# A helical minibinder against a dinitrogenase cofactor biosynthesis domain

A surface that mixes hydrophobic side chains, exposed backbone and charges of both signs poses a problem of compensation: a binder must cover the nonpolar parts while replacing the water it strips from the polar ones. The target here, a dinitrogenase iron-molybdenum cofactor biosynthesis domain-containing protein from Mariniphaga sp., presents such a surface to a 94-residue minibinder. All structures and binding effects described below are computed predictions, not experimental measurements.

Target sequence: MKKIAIPVIEGKLSQYFGQCSHYLIYEIEGDEIVKTELEIPVSYDLSEIPEWAAKQGITDIITYKIDQQIISKFINNKINLFIGVPFDTPQNLIDDYLNGRLISDEKIIKEITELVK

Starting binder sequence: MSEEELGSIVAEYYLLVQLEVRKGMEDLTEEEFRERMDRVFEKLKRKILKKYGGGSEELREALEEVSEFLRESLWFDWRRVQRRRRRRRRRRRQ

Backbone model:
Amino acid sequence: MKKIAIPVIEGKLSQYFGQCSHYLIYEIEGDEIVKTELEIPVSYDLSEIPEWAAKQGITDIITYKIDQQIISKFINNKINLFIGVPFDTPQNLIDDYLNGRLISDEKIIKEITELVK
Amino acid sequence: MSEEELGSIVAEYYLLVQLEVRKGMEDLTEEEFRERMDRVFEKLKRKILKKYGGGSEELREALEEVSEFLRESLWFDWRRVQRRRRRRRRRRRQ
């Protein structure tokens, strides 16, 4: 089972991780969406979100920009990331995910990794 | 190496592997997909170890651990994509 979380603000993907009104969580069994949930974490502390997500059973996060240290925490919690995806509705993003069209943006990855220097 | 530095290097490796493996993966056979994963893991591990000074044993272990996570996750996603393609082909024939 997969649970894909998308941070949302004003009906679209949040432009910066943590700047969202809620997370839409898509539960996927096999190759179909079986449930959609809306969740709001109890904490503002971004460093705690990866553990919260793991406790929710979230397996993947789809986001645009995110701090590198938060990426590490997601990976340590066995949560996959897609970063730099198009600013789009959650429905279009999850459809791209399901069909293998969702790919992280190479420019965004390089920006994040070069800042680690 | 600090924990912060190690995490940053592992994140870089993770992101680059995912990018390279996923490009056009839906068109690969199972054998081609497994071979791509193996090739990308080895290429990028070597690149990362060269970039960060030949690698401590700590770094080598972290890269292997995240590679196992990546392999499981990418395999799961590839299989899902293949099932959806197969189902769409059956619907068109009906």

The binder's first helix lies across target residues Gln68, Ile75, Leu81 and Ile109. Its third helix runs past the target's Lys78 and Asn80, ending in an arginine-rich stretch near target Asp31, Glu32 and Asn99. Each trial applies one or two swaps to the best design so far and is judged against it.

## The third helix and the target's strands

Trial 1 pairs R22S with F69N and is predicted to leave binding about the same. Binder Arg22 rests on target Phe82, whereas serine finds no lasting partner. Binder Phe69 covers target Lys78, Ile79 and Asn80, of which asparagine retains only Lys78. New packing by binder Ala11 may offset these losses. The starting design is retained.

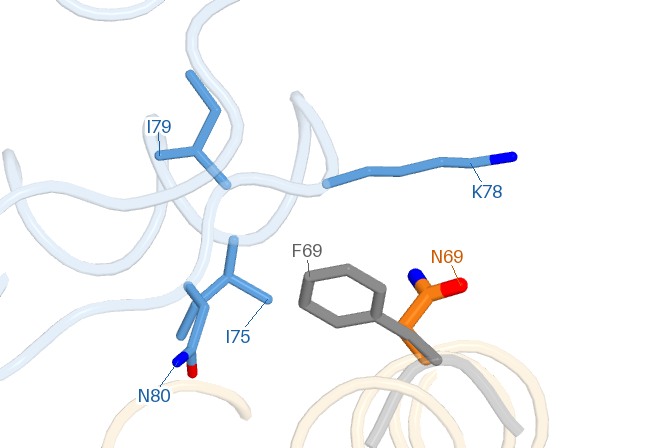
The F69N swap, with the old side chain in gray, the new one in orange, and target Ile75, Lys78, Ile79 and Asn80 in blue. The close-ups each come from a single predicted structure, whose polar contacts are dashed; the text counts only contacts that most of the models share.

Trial 2, D77E, is predicted to improve binding. Binder Asp77 forms a salt bridge with target Lys2 and a hydrogen bond to Tyr97. Glutamate exchanges these for a hydrogen bond to target Asn80 and packing against Phe82, while staying near the like-charged Asp60. Its extra methylene plausibly provides the reach for a better fit against the strand. D77E is carried forward.

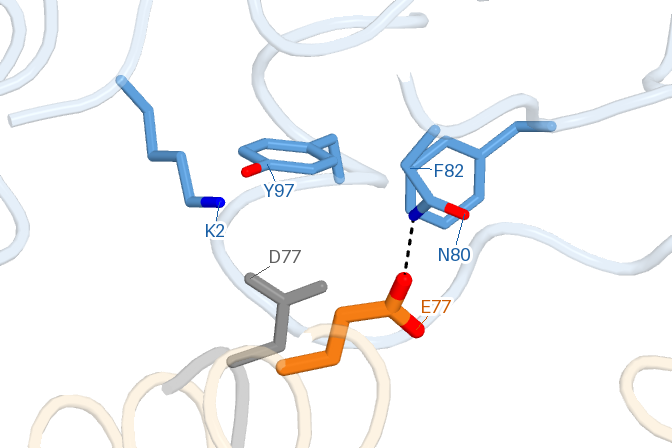
The D77E swap among target Lys2, Asn80, Phe82 and Tyr97.

Trial 3 combines R80W and R88H, with little predicted effect on the complex. Binder Arg80 touches and hydrogen-bonds to target Tyr97; tryptophan instead lies against Gly30 and Leu98 and bonds to the backbone of Tyr97 and Leu98. Binder His88 loses the arginine's hydrogen bond to target Asn99. Gain and loss may cancel, and neither swap is kept.

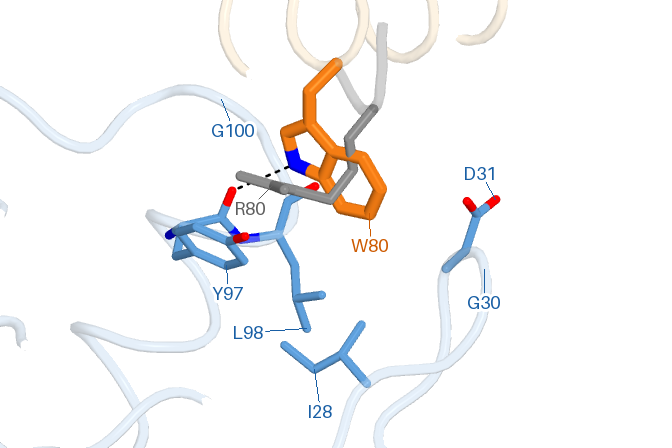
The R80W swap beside target Gly30, Asp31, Tyr97 and Leu98.

## The middle of the first helix and the arginine-rich stretch

In trial 4, A11K leaves predicted binding essentially level. Binder Ala11 touches target Gln68 and Ile71. Lysine preserves that packing, extends it to Ile75, and hydrogen-bonds to Gln68 and the Ile112 backbone. The cost of partly dehydrating a charged group may absorb the benefit, and alanine stays.

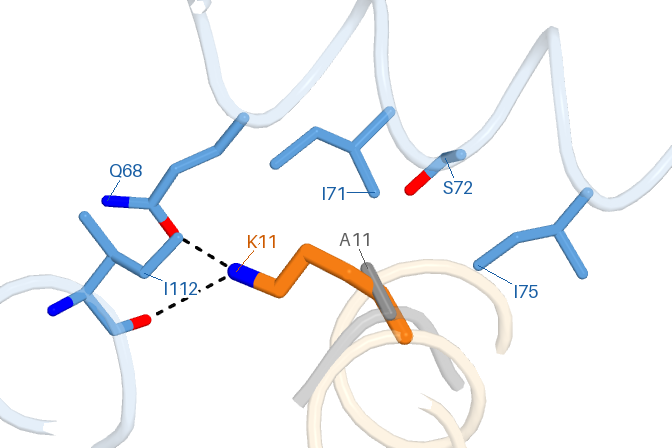
The A11K swap with target Gln68, Ile71, Ile75 and Ile112.

Trial 5 makes Q18N, which is predicted neither to stabilize nor to destabilize the complex appreciably. Binder Gln18 hydrogen-bonds to target Asn80 and the Leu81 backbone, while the shorter asparagine makes no persistent contact. Such bonds may be worth little more than the bonds to water that replace them. Glutamine is retained.

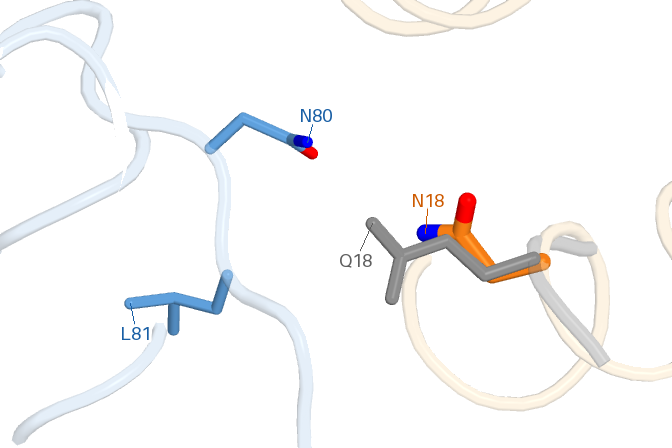
The Q18N swap next to target Asn80 and Leu81.

With R84E, trial 6 shows no clear change in predicted binding. Binder Arg84 lies against target Asp31 and Leu98 and bonds to the Asp31 backbone, whereas glutamate touches Asn99. Tolerance of a charge reversal suggests that this position contributes little net attraction. The swap is not adopted.

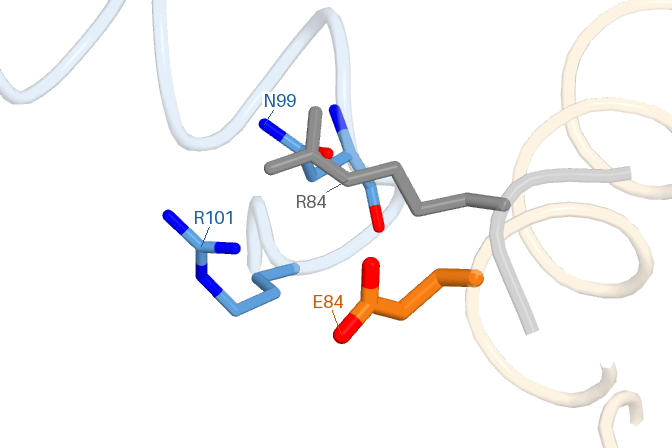
The R84E swap near target Asn99 and Arg101, with the old binder superimposed on the new pose.

Trial 7 makes Y14N, which is predicted to impair binding. Binder Tyr14 sits against target Ile71, Ile75 and Leu81 and hydrogen-bonds to Asn80 and the Leu81 backbone. Asparagine keeps only the Ile75 contact, and neighbouring binder Leu15 loses its hold on target Ile71, Ile109 and Ile112. A small polar amide probably cannot cover this hydrophobic patch or support the packing around it as a ring does. Tyrosine stays.

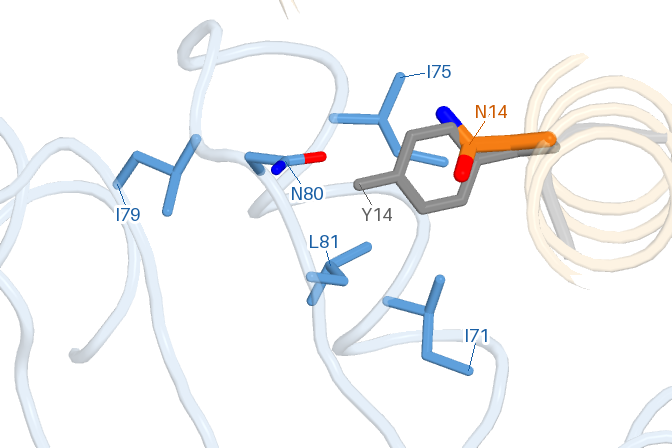
The Y14N swap among target Ile71, Ile75, Asn80 and Leu81.

In trial 8, R22N is predicted to leave the complex about as stable as before. Binder Arg22 packs against target Phe82 and bonds to the Leu81 backbone, while asparagine merely grazes Ile103. Together with the earlier serine, this suggests that the arginine's contacts are dispensable. The best design so far is unchanged.

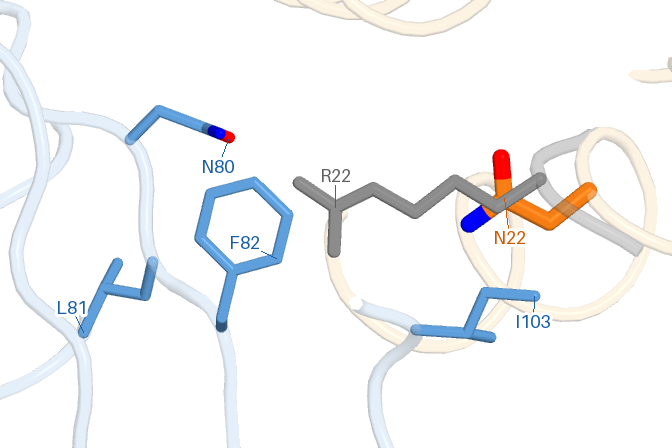
The R22N swap with target Leu81, Phe82 and Ile103.

Trial 9 joins K23I to R88K, and predicted binding holds steady. Isoleucine removes the salt bridge between binder Lys23, in a loop, and target Glu106. Binder Lys88 gives up the hydrogen bond to target Asn99 but also escapes the like charge of Arg101. Water may screen these interactions enough to make them minor. Neither swap is carried forward.

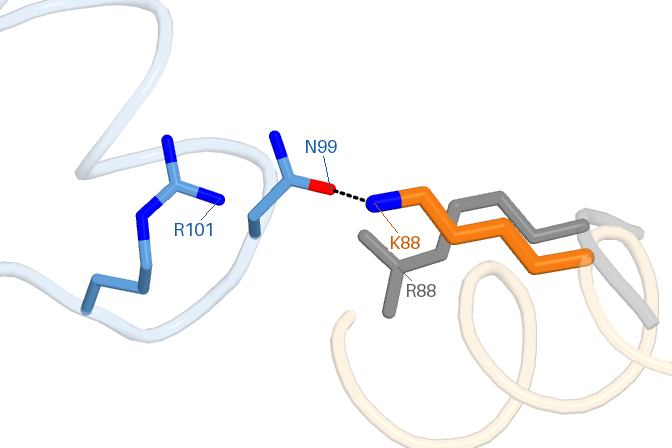
The R88K swap beside target Asn99 and Arg101.

## The early turns of the first helix and the polar face of the third

Trial 10 introduces G7L and S8F, with no appreciable shift in predicted binding. Binder Gly7 only brushes target Ser72; leucine packs against it and bonds to it through the backbone. Binder Phe8 loses serine's side-chain hydrogen bond to target Gln68, keeps the backbone one, and covers Gln68, Gln69 and Val116. Added bulk seems to earn little on this largely polar surface, and the pair is set aside.

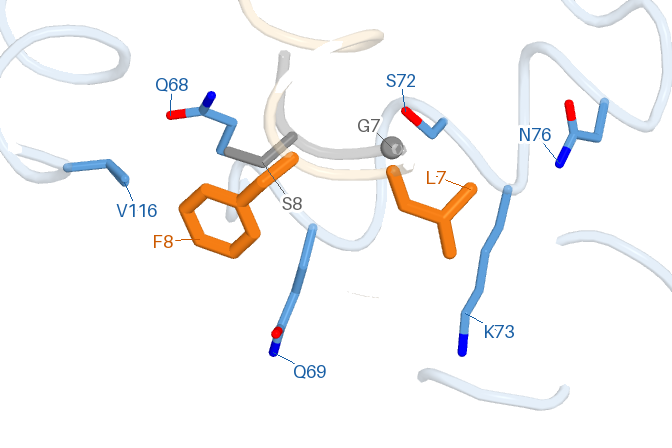
The S8F and G7L swaps with target Gln68, Gln69, Ser72 and Val116.

Trial 11 combines E77D and R88K and is predicted to destabilize the complex. Shortening binder Glu77 removes its hydrogen bond to target Asn80 and its packing on Phe82, yet leaves it close to Asp60. Binder Lys88 here reproduces the arginine's bond to target Asn99 and its proximity to Arg101. Position 77 is the likelier cause, since trial 2 isolates the opposite swap. Glu77 and Arg88 remain in the binder.

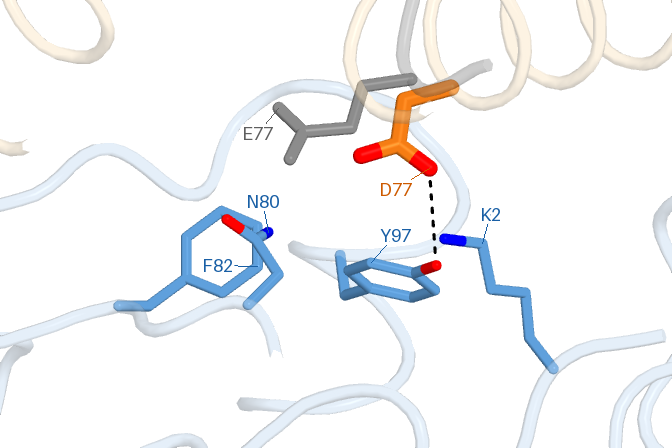
The E77D swap among target Lys2, Asn80, Phe82 and Tyr97.

Trial 12 pairs S8F with R88K, a combination predicted to be roughly neutral for binding. Binder Phe8 trades serine's side-chain bond to target Gln68 for contact with Val116. Binder Lys88 loses the bond to target Asn99 and stays near Arg101. Neither swap is kept, but the result further suggests that lysine at position 88 is tolerated.

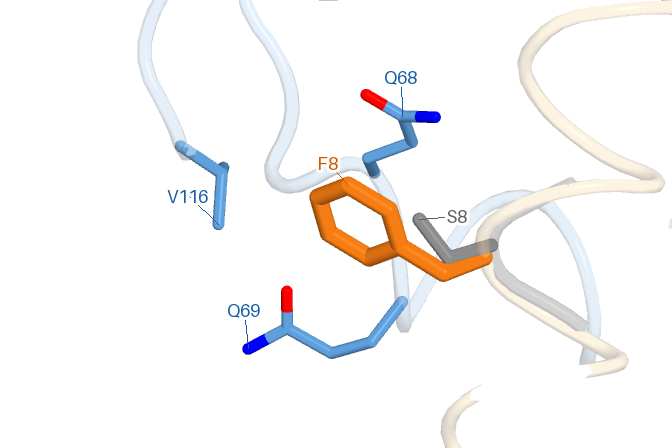
The S8F swap near target Gln68, Gln69 and Val116.

## Around the target's Gln68 helix and its loops

Trial 13 introduces A11V and Y14F, which together are predicted to boost binding. Binder Val11 keeps alanine's contacts with target Gln68 and Ile71 and adds Ser72. Binder Phe14 stays on target Ile75 and Leu81 but loses tyrosine's Ile71 contact and its hydrogen bonds to Asn80 and the Leu81 backbone. Elsewhere, binder Leu16 meets target Thr113, and binder Glu65 forms a salt bridge with target Lys78.

Set beside Y14N, this suggests that the ring matters more than the hydroxyl. Valine may fill space more snugly, and phenylalanine may be cheaper to bury, but neither is tested alone, so the gain belongs to the pair. Both are carried forward.

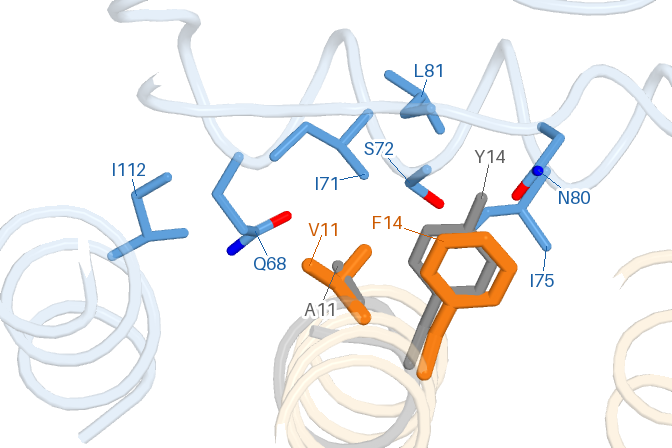
The Y14F and A11V swaps with target Gln68, Ile71, Ser72, Ile75 and Leu81.

In trial 14, R87K makes little difference to predicted binding. Like arginine, binder Lys87 forms salt bridges with target Asp31 and Glu32, and it also rests against Asp31. Either cation appears to suit this acidic pair, and arginine is retained.

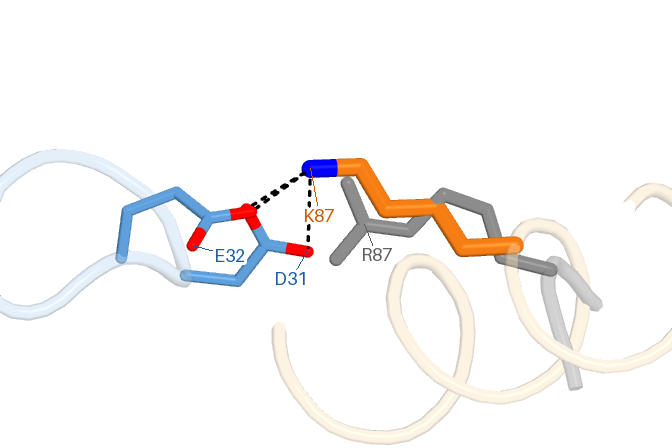
The R87K swap facing target Asp31 and Glu32.

Trial 15, S8P, is predicted to leave the stability of the complex much as it is. Proline replaces the hydrogen bond from binder Ser8 to target Gln68 with packing and maintains contact with Val116. Proline often disrupts helices, but may be accommodated this near the start of one. Serine stays.

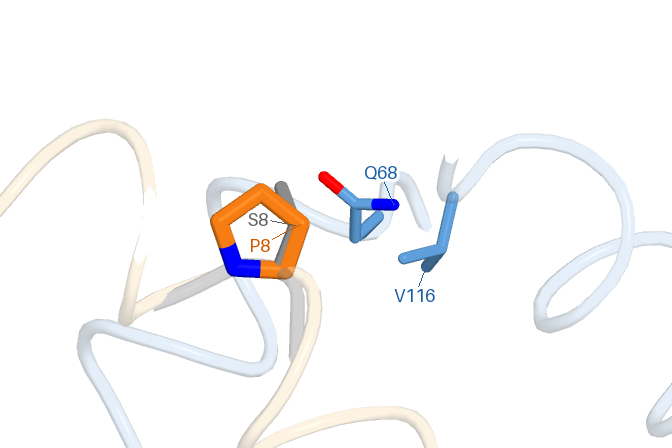
The S8P swap beside target Gln68 and Val116.

Trial 16 makes V81I, and predicted binding is about unchanged. Binder Val81 and its replacement both lie against target Gly100, so the additional carbon apparently finds nothing new to cover. The swap is not adopted.

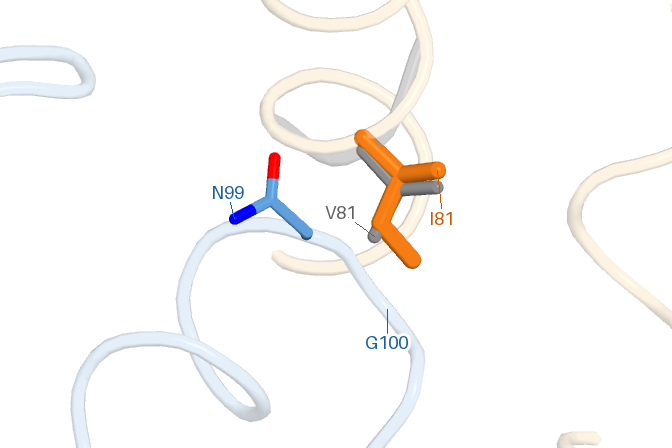
The V81I swap next to target Asn99 and Gly100.

## The interface as a whole

The best design overall comes from trial 13. It carries A11V, Y14F and D77E and is predicted to improve binding over the start, with a confidently modelled interface.

Final binder sequence: MSEEELGSIVVEYFLLVQLEVRKGMEDLTEEEFRERMDRVFEKLKRKILKKYGGGSEELREALEEVSEFLRESLWFEWRRVQRRRRRRRRRRRQ

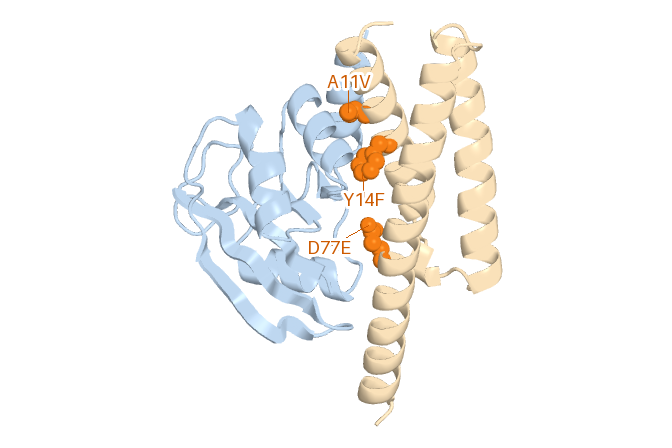
The whole final complex, with the target in pale blue, the binder in pale orange, and side chains that differ from the start as orange spheres.

The predictions favor a binder that engages the target strand from Asn80 to Phe82 with both its first and third helices. At binder position 14, they favor an aromatic ring over target Ile75 and Leu81, and the best combination tried is phenylalanine there with valine at position 11. Binder Leu15 extends this hydrophobic surface to target Ile109 and Ile112, although no trial varies it. At binder position 77, they favor glutamate, which reaches target Asn80 and Phe82 where aspartate does not.

Elsewhere the predictions are permissive. Either arginine or lysine at binder position 87 pairs with the target's acidic residues, and changes at binder positions 7, 8, 18, 22, 23, 69, 80, 81, 84 and 88 are tolerated, several of them tested only in pairs. Extra bulk or extra hydrogen bonds do not reliably boost predicted binding. The choices to avoid, on this evidence, are a small polar residue such as asparagine at position 14 and the shorter acid at position 77.